The target was 5-formyltetrahydrofolate cyclo-ligase from Corynebacterium bovis.

Target sequence: MNAVNDRTAVDGRKADLRREVHAGRRTRGDDERLRRDRLIHHHLADRLARGVVPGAGPLPSRRTPPTVAAFCPLPGEPGGHDLPEVLRGLGARVVLPRVRAAGTPLEWYTYTGPEALTRGAYGIREPLATTPVDVSSEVDVVLVPALAVGADGARLGQGGGYYDRTLADRDGRGTVWAVVDHEEFLTDVPATPLDLRVDGVVTDRGVTTFAGRRHRGRAPHHH

Starting minibinder sequence: MSKKVLRAFQDYQIMVVPYALNGGELEDFKEATKEYREFLEEQLKNGVTDPKERKKVKQMLKIVKKIERDAGKDPKKFQKNFEKVEDIAYAD

Here is the predicted structure of the unmutated complex.
């Protein structure tokens, strides 16, 4: 039967692409990583100043700053070590993920500055576990790490499924953007129906949004 | 620890930590661990000459071999051993 072979082939293509992306990232020097991260920060700053939703109209007279769910990039990941502090300095309310247990959704807590980060398992920085934030209802933008993003919004992550599980049941309030280097925004990325699909991608060359996904209604997700 | 050894540890961290936390593919975890073990062996053969640094690389290598042997068996033991390697990698 070919269904098992088809799933194995997708997994093989994913593994190959992950290795290729990691190899590319390893060849970029520290100066190049820093330059790209500064450009990513610039594009985020520009988009947040103009409003989160594409085509939302003029720079708003918003009374509350946007709430951004972000992440703590590991060394060599696009977005850079300072990503949470950069977002906070732009005036955003920043929330960051914390792993509660393997196989469970991520928990989210407000980032109040570098002293509110602790060293979690394996040296991953995590926020202090204060008051949980409901990412499904309280967040305007979710920035997610990725290895690659396809033109159709397919996201290739590290393979652990945390973001896929955490964001599976979102009811459309916020916008999900993946952060990658420009070479990692590809025509086609291997994906399954269980993989997270994003609303846009942020690279060192700008922000691209994928038209129609969140505005087509809810028909495909039936029980 | 030299920049080269530390950078290789950070590359290893990126490859294995998400899999360990998320239940990723055991074969990818094994491959990444094998690659780091081979890197450390190469450093002892042709890279690191300073006796203090050589001692740290030998300590790291011993633990990475344990991680490789025990792959997929005990997540708490992996975490404990990985953090020992991390502590050595970042030591002065």
């Amino acid at each position: 039967m070919n269904a098992v072979n088809d799933r194995t082939a997708v997994d093989g293509r994913k593994a190959d692409l992950r290795r290729e992306v990691h190899a590319g990232r390893r060849t970029r020097g520290d100066d190049e990583r820093l330059r790209r991260d500064r450009l990513i920060h610039h594009h985020l700053a520009d988009r947040l100043a103009r409003g989160v939703v594409p085509g939302a109209g003029p720079l708003p007279s918003r009374r509350t700053p946007p709430t951004v769910a972000a992440f703590c990039p590991l060394p060599g990941e696009p977005g850079g070590h300072d990503l949470p502090e950069v977002l906070r300095g732009l005036g955003a309310r920043v929330v960051l993920p914390r792993v509660r247990a393997a196989g469970t959704p991520l928990e989210w807590y407000t980032y109040t500055g570098p002293e509110a980060l602790t060293r979690g398992a394996y040296g991953i920085r995590e926020p202090l576990a204060t008051t949980p934030v409901d990412v499904s209802s309280e967040v305007d933008v979710v920035l997610v790490p990725a290895l690659a993003v396809g033109a159709d919004g397919a996201r290739l992550g590290q393979g652990g499924g945390y973001y896929d599980r955490t964001l599976a049941d979102r009811d459309g309030r916020g916008t999900v953007w993946a952060v990658v280097d420009h070479e990692e925004f590809l025509t086609d990325v291997p994906a399954t129906p269980l993989d997270l699909r994003v609303d846009g991608v942020v690279t060192d060359r700008g922000v691209t949004t994928f038209a129609g996904r969140r505005h087509r209604g809810r028909a495909p997700h039936h029980h | 620890m030299s920049k080269k050894v530390l950078r290789a540890f950070q590359d290893y961290q990126i490859m294995v930590v998400p899999y360990a936390l998320n239940g990723g593919e055991l074969e990818d975890f094994k491959e990444a661990t094998k690659e780091y073990r081979e890197f450390l062996e190469e450093q002892l053969k042709n890279g690191v000459t300073d006796p203090k640094e050589r001692k740290k690389v030998k300590q790291m290598l011993k633990i990475v071999k344990k991680i490789e042997r025990d792959a997929g068996k005990d997540p708490k033991k992996f975490q404990k051993n990985f953090e020992k390697v991390e502590d050595i990698a970042y030591a002065d």

All structures and binding outcomes here were predicted in silico, the outcomes from a model's scoring of the interface, and none was measured.

## Variant 1: R7D and N22W

Together, R7D and N22W were predicted to be damaging. In the parent, binder Arg7 on helix 1 formed a salt bridge with target Asp30 and hydrogen-bonded to the backbone of Arg26 and Arg28, while binder loop residue Asn22 lay against target Gly160 and Tyr162. The variant could not be placed reliably. An aspartate near Asp30 may have been repelled, but the bulky tryptophan could also have contributed.

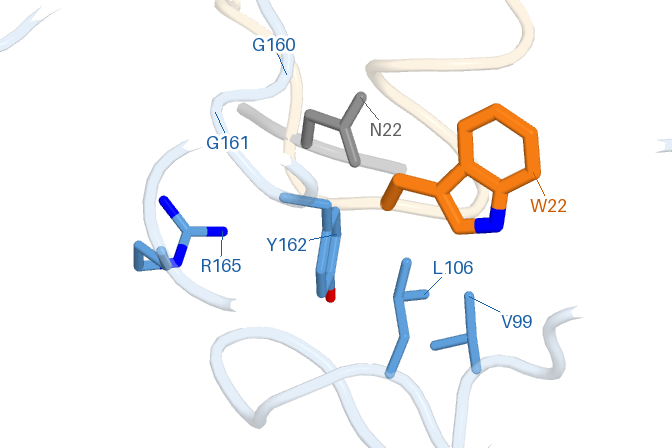
N22W near target Gly160, Gly161 and Tyr162, with the old side chain in gray, the new one in orange and target residues in blue. These views use one predicted model apiece and draw its polar contacts as dashes; the text follows the consensus of the predictions, so the two can differ.

## Variant 2: F82I and E83L

With F82I and E83L on helix 4, predicted binding was weaker. Both original residues engaged target Tyr122, Phe82 by packing and Glu83 through a hydrogen bond to its backbone. No dependable binding geometry emerged, so the loss of aromatic packing and of a polar anchor remained possible causes that could not be separated.

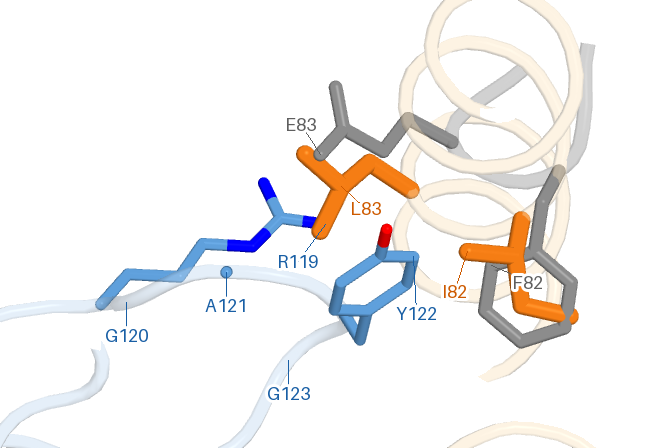
F82I and E83L beside the target segment from Arg119 to Gly123.

## Variant 3: I14E

I14E, on helix 1, lowered predicted affinity. Binder Ile14 had rested against target Leu74. Although the position of the glutamate was uncertain, a charged group would plausibly suit this hydrophobic contact poorly, particularly with target Glu77 nearby.

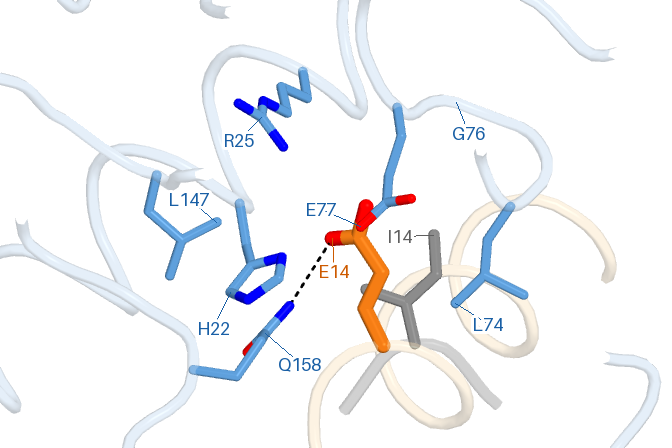
I14E among target Leu74, Gly76 and Glu77.

## Variant 4: G24N and E86N

The combination of G24N and E86N was inferior by the score. Binder loop residue Gly24 had only grazed target Gly159, whereas Glu86 on helix 4 formed a salt bridge with target Arg119. The variant's contacts could not be assigned. Removing the charge may have mattered, as may replacing a flexible glycine in the loop.

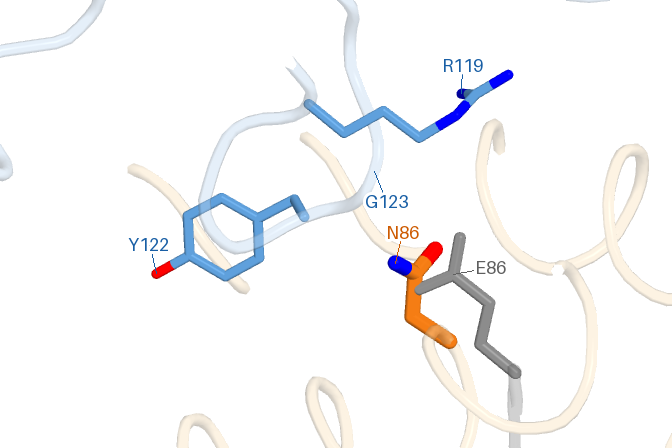
E86N with target Arg119, Tyr122 and Gly123.

## Variant 5: Q13L

Q13L was predicted to destabilize the complex. Binder Gln13, on helix 1, had hydrogen-bonded to the backbone of target Tyr122. A leucine side chain cannot make that bond, which offered a likely explanation, although the modelled arrangement was too uncertain to confirm it.

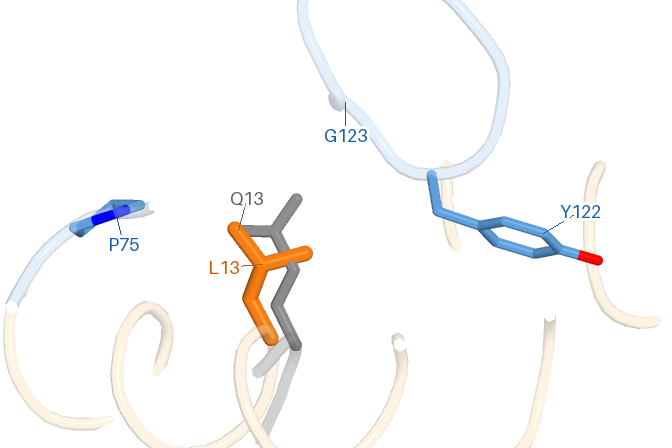
Q13L near target Pro75, Tyr122 and Gly123.

## Variant 6: Q13R and F82L

Predicted affinity was lower with Q13R and F82L. These changes altered two partners of target Tyr122: the glutamine that bonded to its backbone and the phenylalanine that packed against it. The model did not settle on a trustworthy complex, and the effect of the longer, charged arginine could not be distinguished from that of losing the ring.

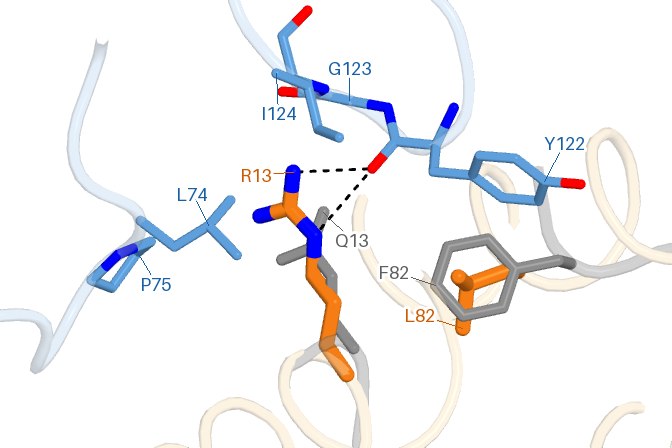
Q13R and F82L around target Leu74, Tyr122 and Ile124.

## Variant 7: N22K and F82L

Pairing N22K with F82L weakened predicted binding. In the parent, binder Asn22 touched target Gly160 and Tyr162, and binder Phe82 touched target Tyr122. The new contacts were undetermined. F82L was shared with the previous variant, consistent with a role for the ring, but it was never tested alone.

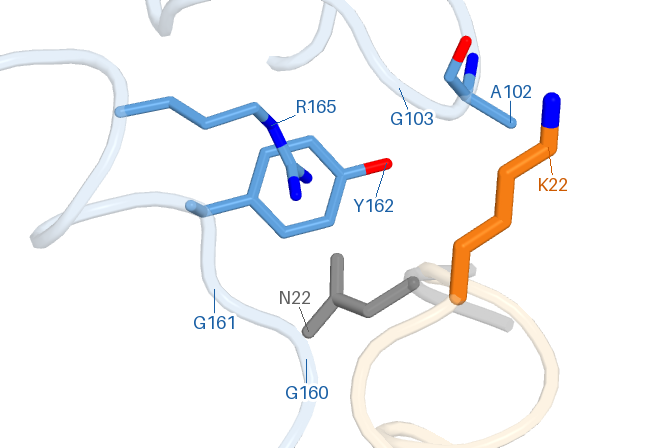
N22K, with the variant superimposed on the parent's pose, near target Gly160, Tyr162 and Arg165.

## Variant 8: Q79L

The single change Q79L was predicted to be damaging. Binder Gln79, on helix 4, had packed against target Tyr122. Leucine can also pack on an aromatic ring, and without a reliable structure of the variant, the contacts did not explain the result.

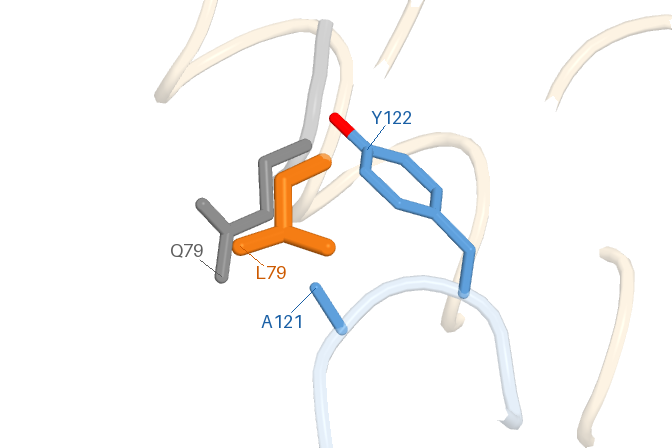
Q79L beside target Ala121 and Tyr122.

## Variant 9: D11Q and M15N

D11Q with M15N, both on helix 1, was inferior by the score, and the starting design remained the parent. Binder Asp11 had formed a salt bridge with target Arg26, and binder Met15 had lain against target His22. The variant's docking was uncertain. Neutral glutamine gave up the charge pairing and asparagine offered less nonpolar surface, so either could have been responsible.

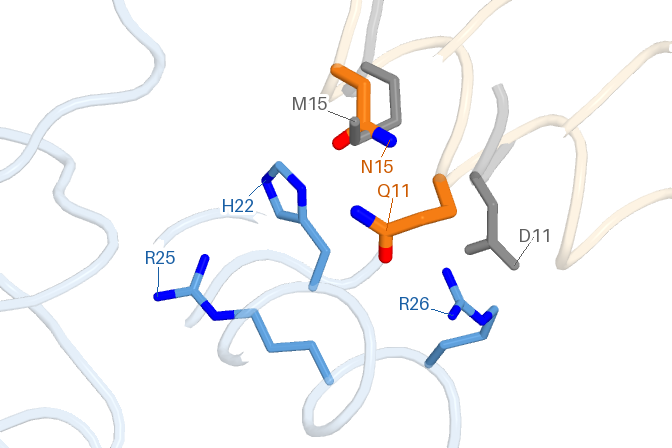
D11Q and M15N facing target His22, Arg25 and Arg26.

## Variant 10: P18D

With P18D, predicted binding was far stronger, and this variant became the parent. Binder Pro18, on helix 1, had packed against target Gln158. The aspartate instead formed a salt bridge with target Arg18 and both hydrogen-bonded to and packed against target His22.

Contacts also appeared elsewhere: binder Ile14 reached target Gly76, binder Val16 met target Tyr122, and the backbone of binder Asn22 hydrogen-bonded to target Arg18. The carboxylate probably complemented a basic patch that proline could not engage. Removing a proline may also have helped the helix by restoring a backbone amide hydrogen.

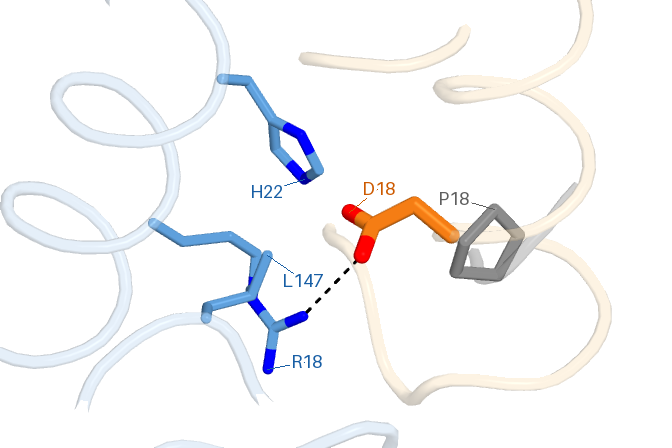
P18D, with the earlier binder superimposed on the new pose, near target Arg18, His22 and Leu147.

## Variant 11: K3R and Q10E

K3R and Q10E, on helix 1, were jointly predicted to be advantageous, and both were carried forward. Binder Lys3 had made no persistent contact, whereas Arg3 formed a salt bridge with target Asp30. Binder Glu10 lay against target Pro75, as the glutamine had. The added charge pair was the more visible explanation, but neither change was isolated.

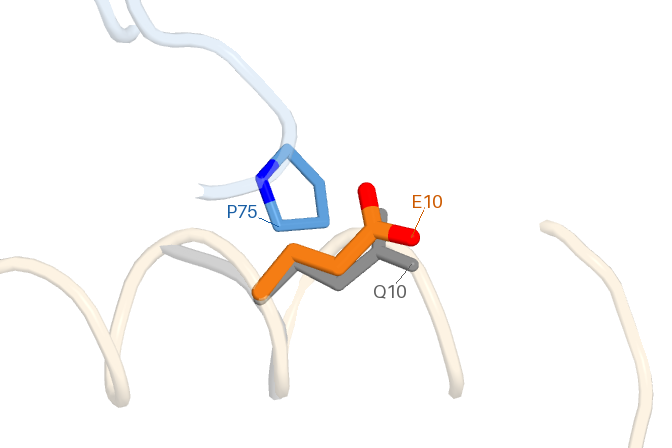
Q10E beside target Pro75.

## Variant 12: E10D and F82M

Predicted affinity was far lower after E10D and F82M, and neither was retained. Binder Asp10 still touched target Pro75, and binder Met82 still touched target Tyr122. However, binder Gln13 lost its packing on target Leu74, and binder Glu83 lost its hydrogen bond to the Tyr122 backbone. Binder Glu86 gained packing on Tyr122 and a bond to the backbone of target Gly123. The shorter acid, the missing ring or both may have shifted neighbouring side chains unfavourably.

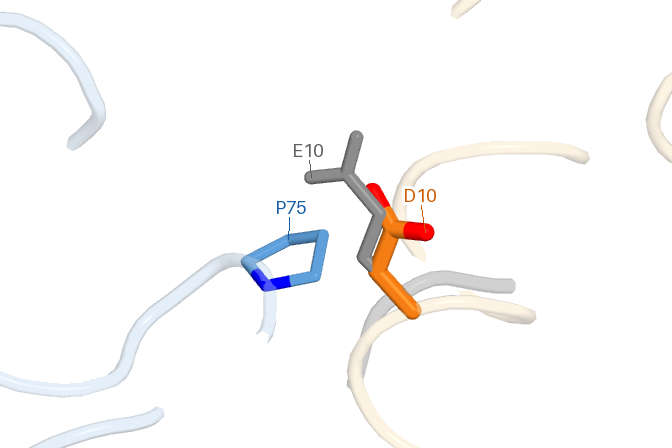
E10D next to target Pro75.

## Variant 13: I14V

I14V was predicted to be tolerated, with essentially no change, and the parent kept isoleucine. Binder Val14 preserved the contact with target Leu74 but no longer reached Gly76. Alongside the earlier I14E result, this suggested that nonpolar packing on Leu74 mattered more than the extra reach.

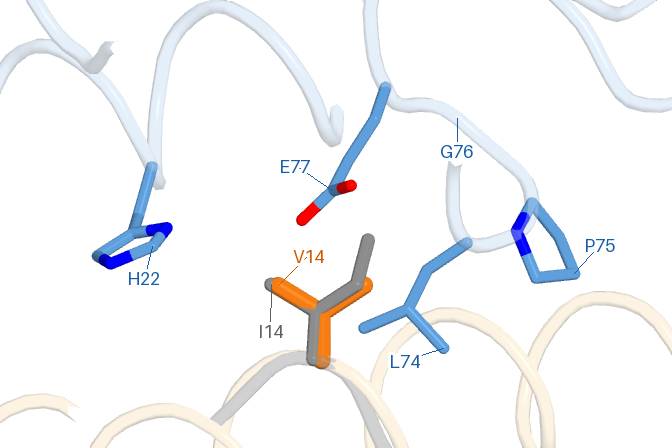
I14V near target Leu74, Pro75 and Gly76.

## Variant 14: N22S

N22S left predicted affinity about the same and was not adopted. In this parent, binder Asn22 hydrogen-bonded through its backbone to target Arg18 and the Gly159 backbone, and both bonded to and packed against target Gln158. Serine kept the Arg18 bond and the Gln158 packing and also bonded to the Gly159 backbone. The hydrogen bond to Gln158 therefore appeared dispensable.

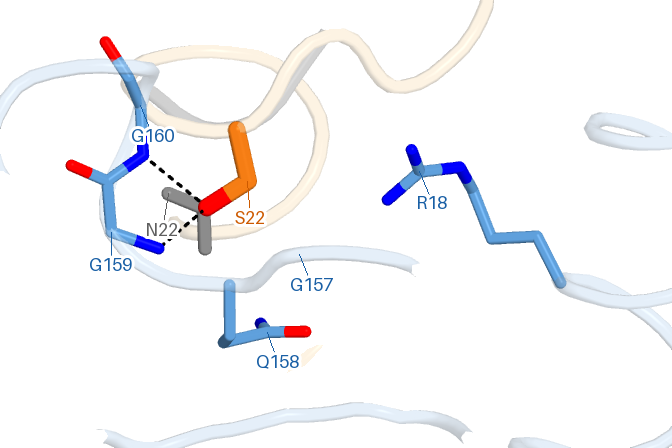
N22S among target Arg18, Gln158 and Gly159.

## Variant 15: E86V

E86V was predicted to stabilize the complex and gave the next parent. Binder Glu86 had formed a salt bridge with target Arg119, whereas valine packed against Arg119 and Gly123. Binder Glu83 gained packing on target Ala121 and Tyr122, and binder Leu21 on target Tyr162, while binder Val16 lost its contact with Tyr122. A compact nonpolar side chain may have let helix 4 fit this target strand more closely, outweighing the lost charge pair.

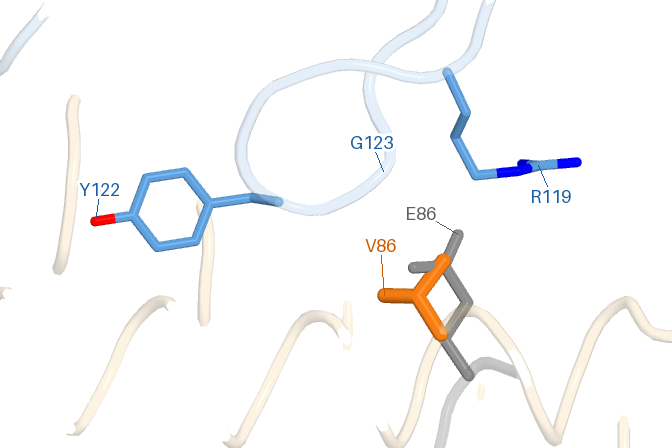
E86V facing target Arg119, Tyr122 and Gly123.

## Variant 16: Q13R and E83N

With Q13R and E83N, predicted binding was weaker, so the parent was kept. Binder Arg13 hydrogen-bonded to the backbone of target Tyr122 and Gly123 but lacked the glutamine's packing on Leu74. Binder Asn83 kept the bond to the Tyr122 backbone but lost packing on target Ala121 and Tyr122. Elsewhere, binder Val16 and Val17 gained contact with Tyr122, and binder Tyr90 left target Arg119. The lost packing may have outweighed these gains, though neither change could be blamed alone.

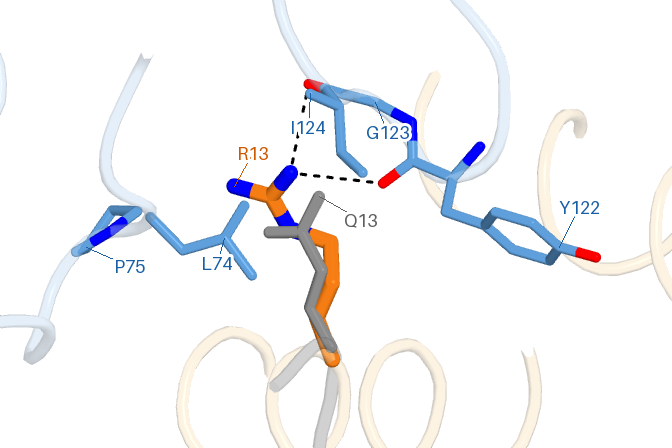
Q13R near target Leu74, Tyr122 and Gly123.

## The final design and the target's preferences

The best design was variant 15, which carried K3R, Q10E, P18D and E86V. Its predicted binding was far stronger than that of the starting design, and its interface was modelled with confidence.

Final sequence: MSRKVLRAFEDYQIMVVDYALNGGELEDFKEATKEYREFLEEQLKNGVTDPKERKKVKQMLKIVKKIERDAGKDPKKFQKNFEKVVDIAYAD

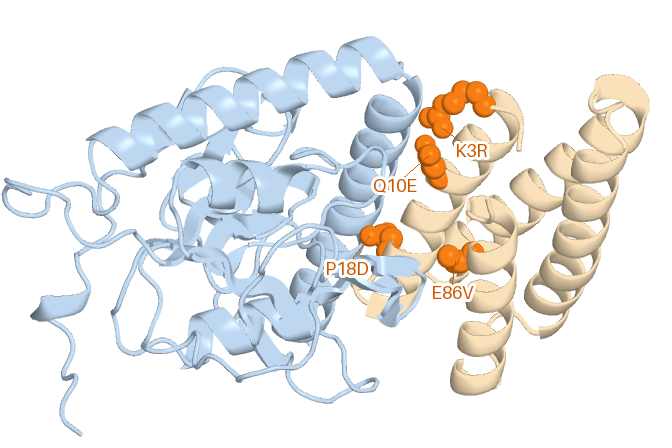
The whole final complex, with the target in pale blue, the binder in pale orange and the side chains changed by K3R, Q10E, P18D and E86V as orange spheres.

Along helix 1, the predictions favored charges complementary to the target. The clearest case was aspartate at binder position 18, facing target Arg18 and His22. The best design also paired binder Arg3 and Arg7 with target Asp30 and, from helix 2, binder Asp28 with target Arg19. At binder position 14, a branched nonpolar residue, isoleucine or valine, suited target Leu74, while loop position 22 accepted either asparagine or serine.

Around target Tyr122, the predictions favored keeping binder Gln13, Gln79, Phe82 and Glu83, which together supplied hydrogen bonds and packing, and placing valine at position 86 against target Arg119 and Gly123. They disfavored leucine at binder position 13 or 79 and glutamate at 14. On evidence from paired changes only, they also argued against reversing the charge at 7, shortening the side chain at 10 or 83, replacing Asp11 and Met15, introducing arginine at 13, placing tryptophan or lysine at 22, and removing the aromatic ring at 82.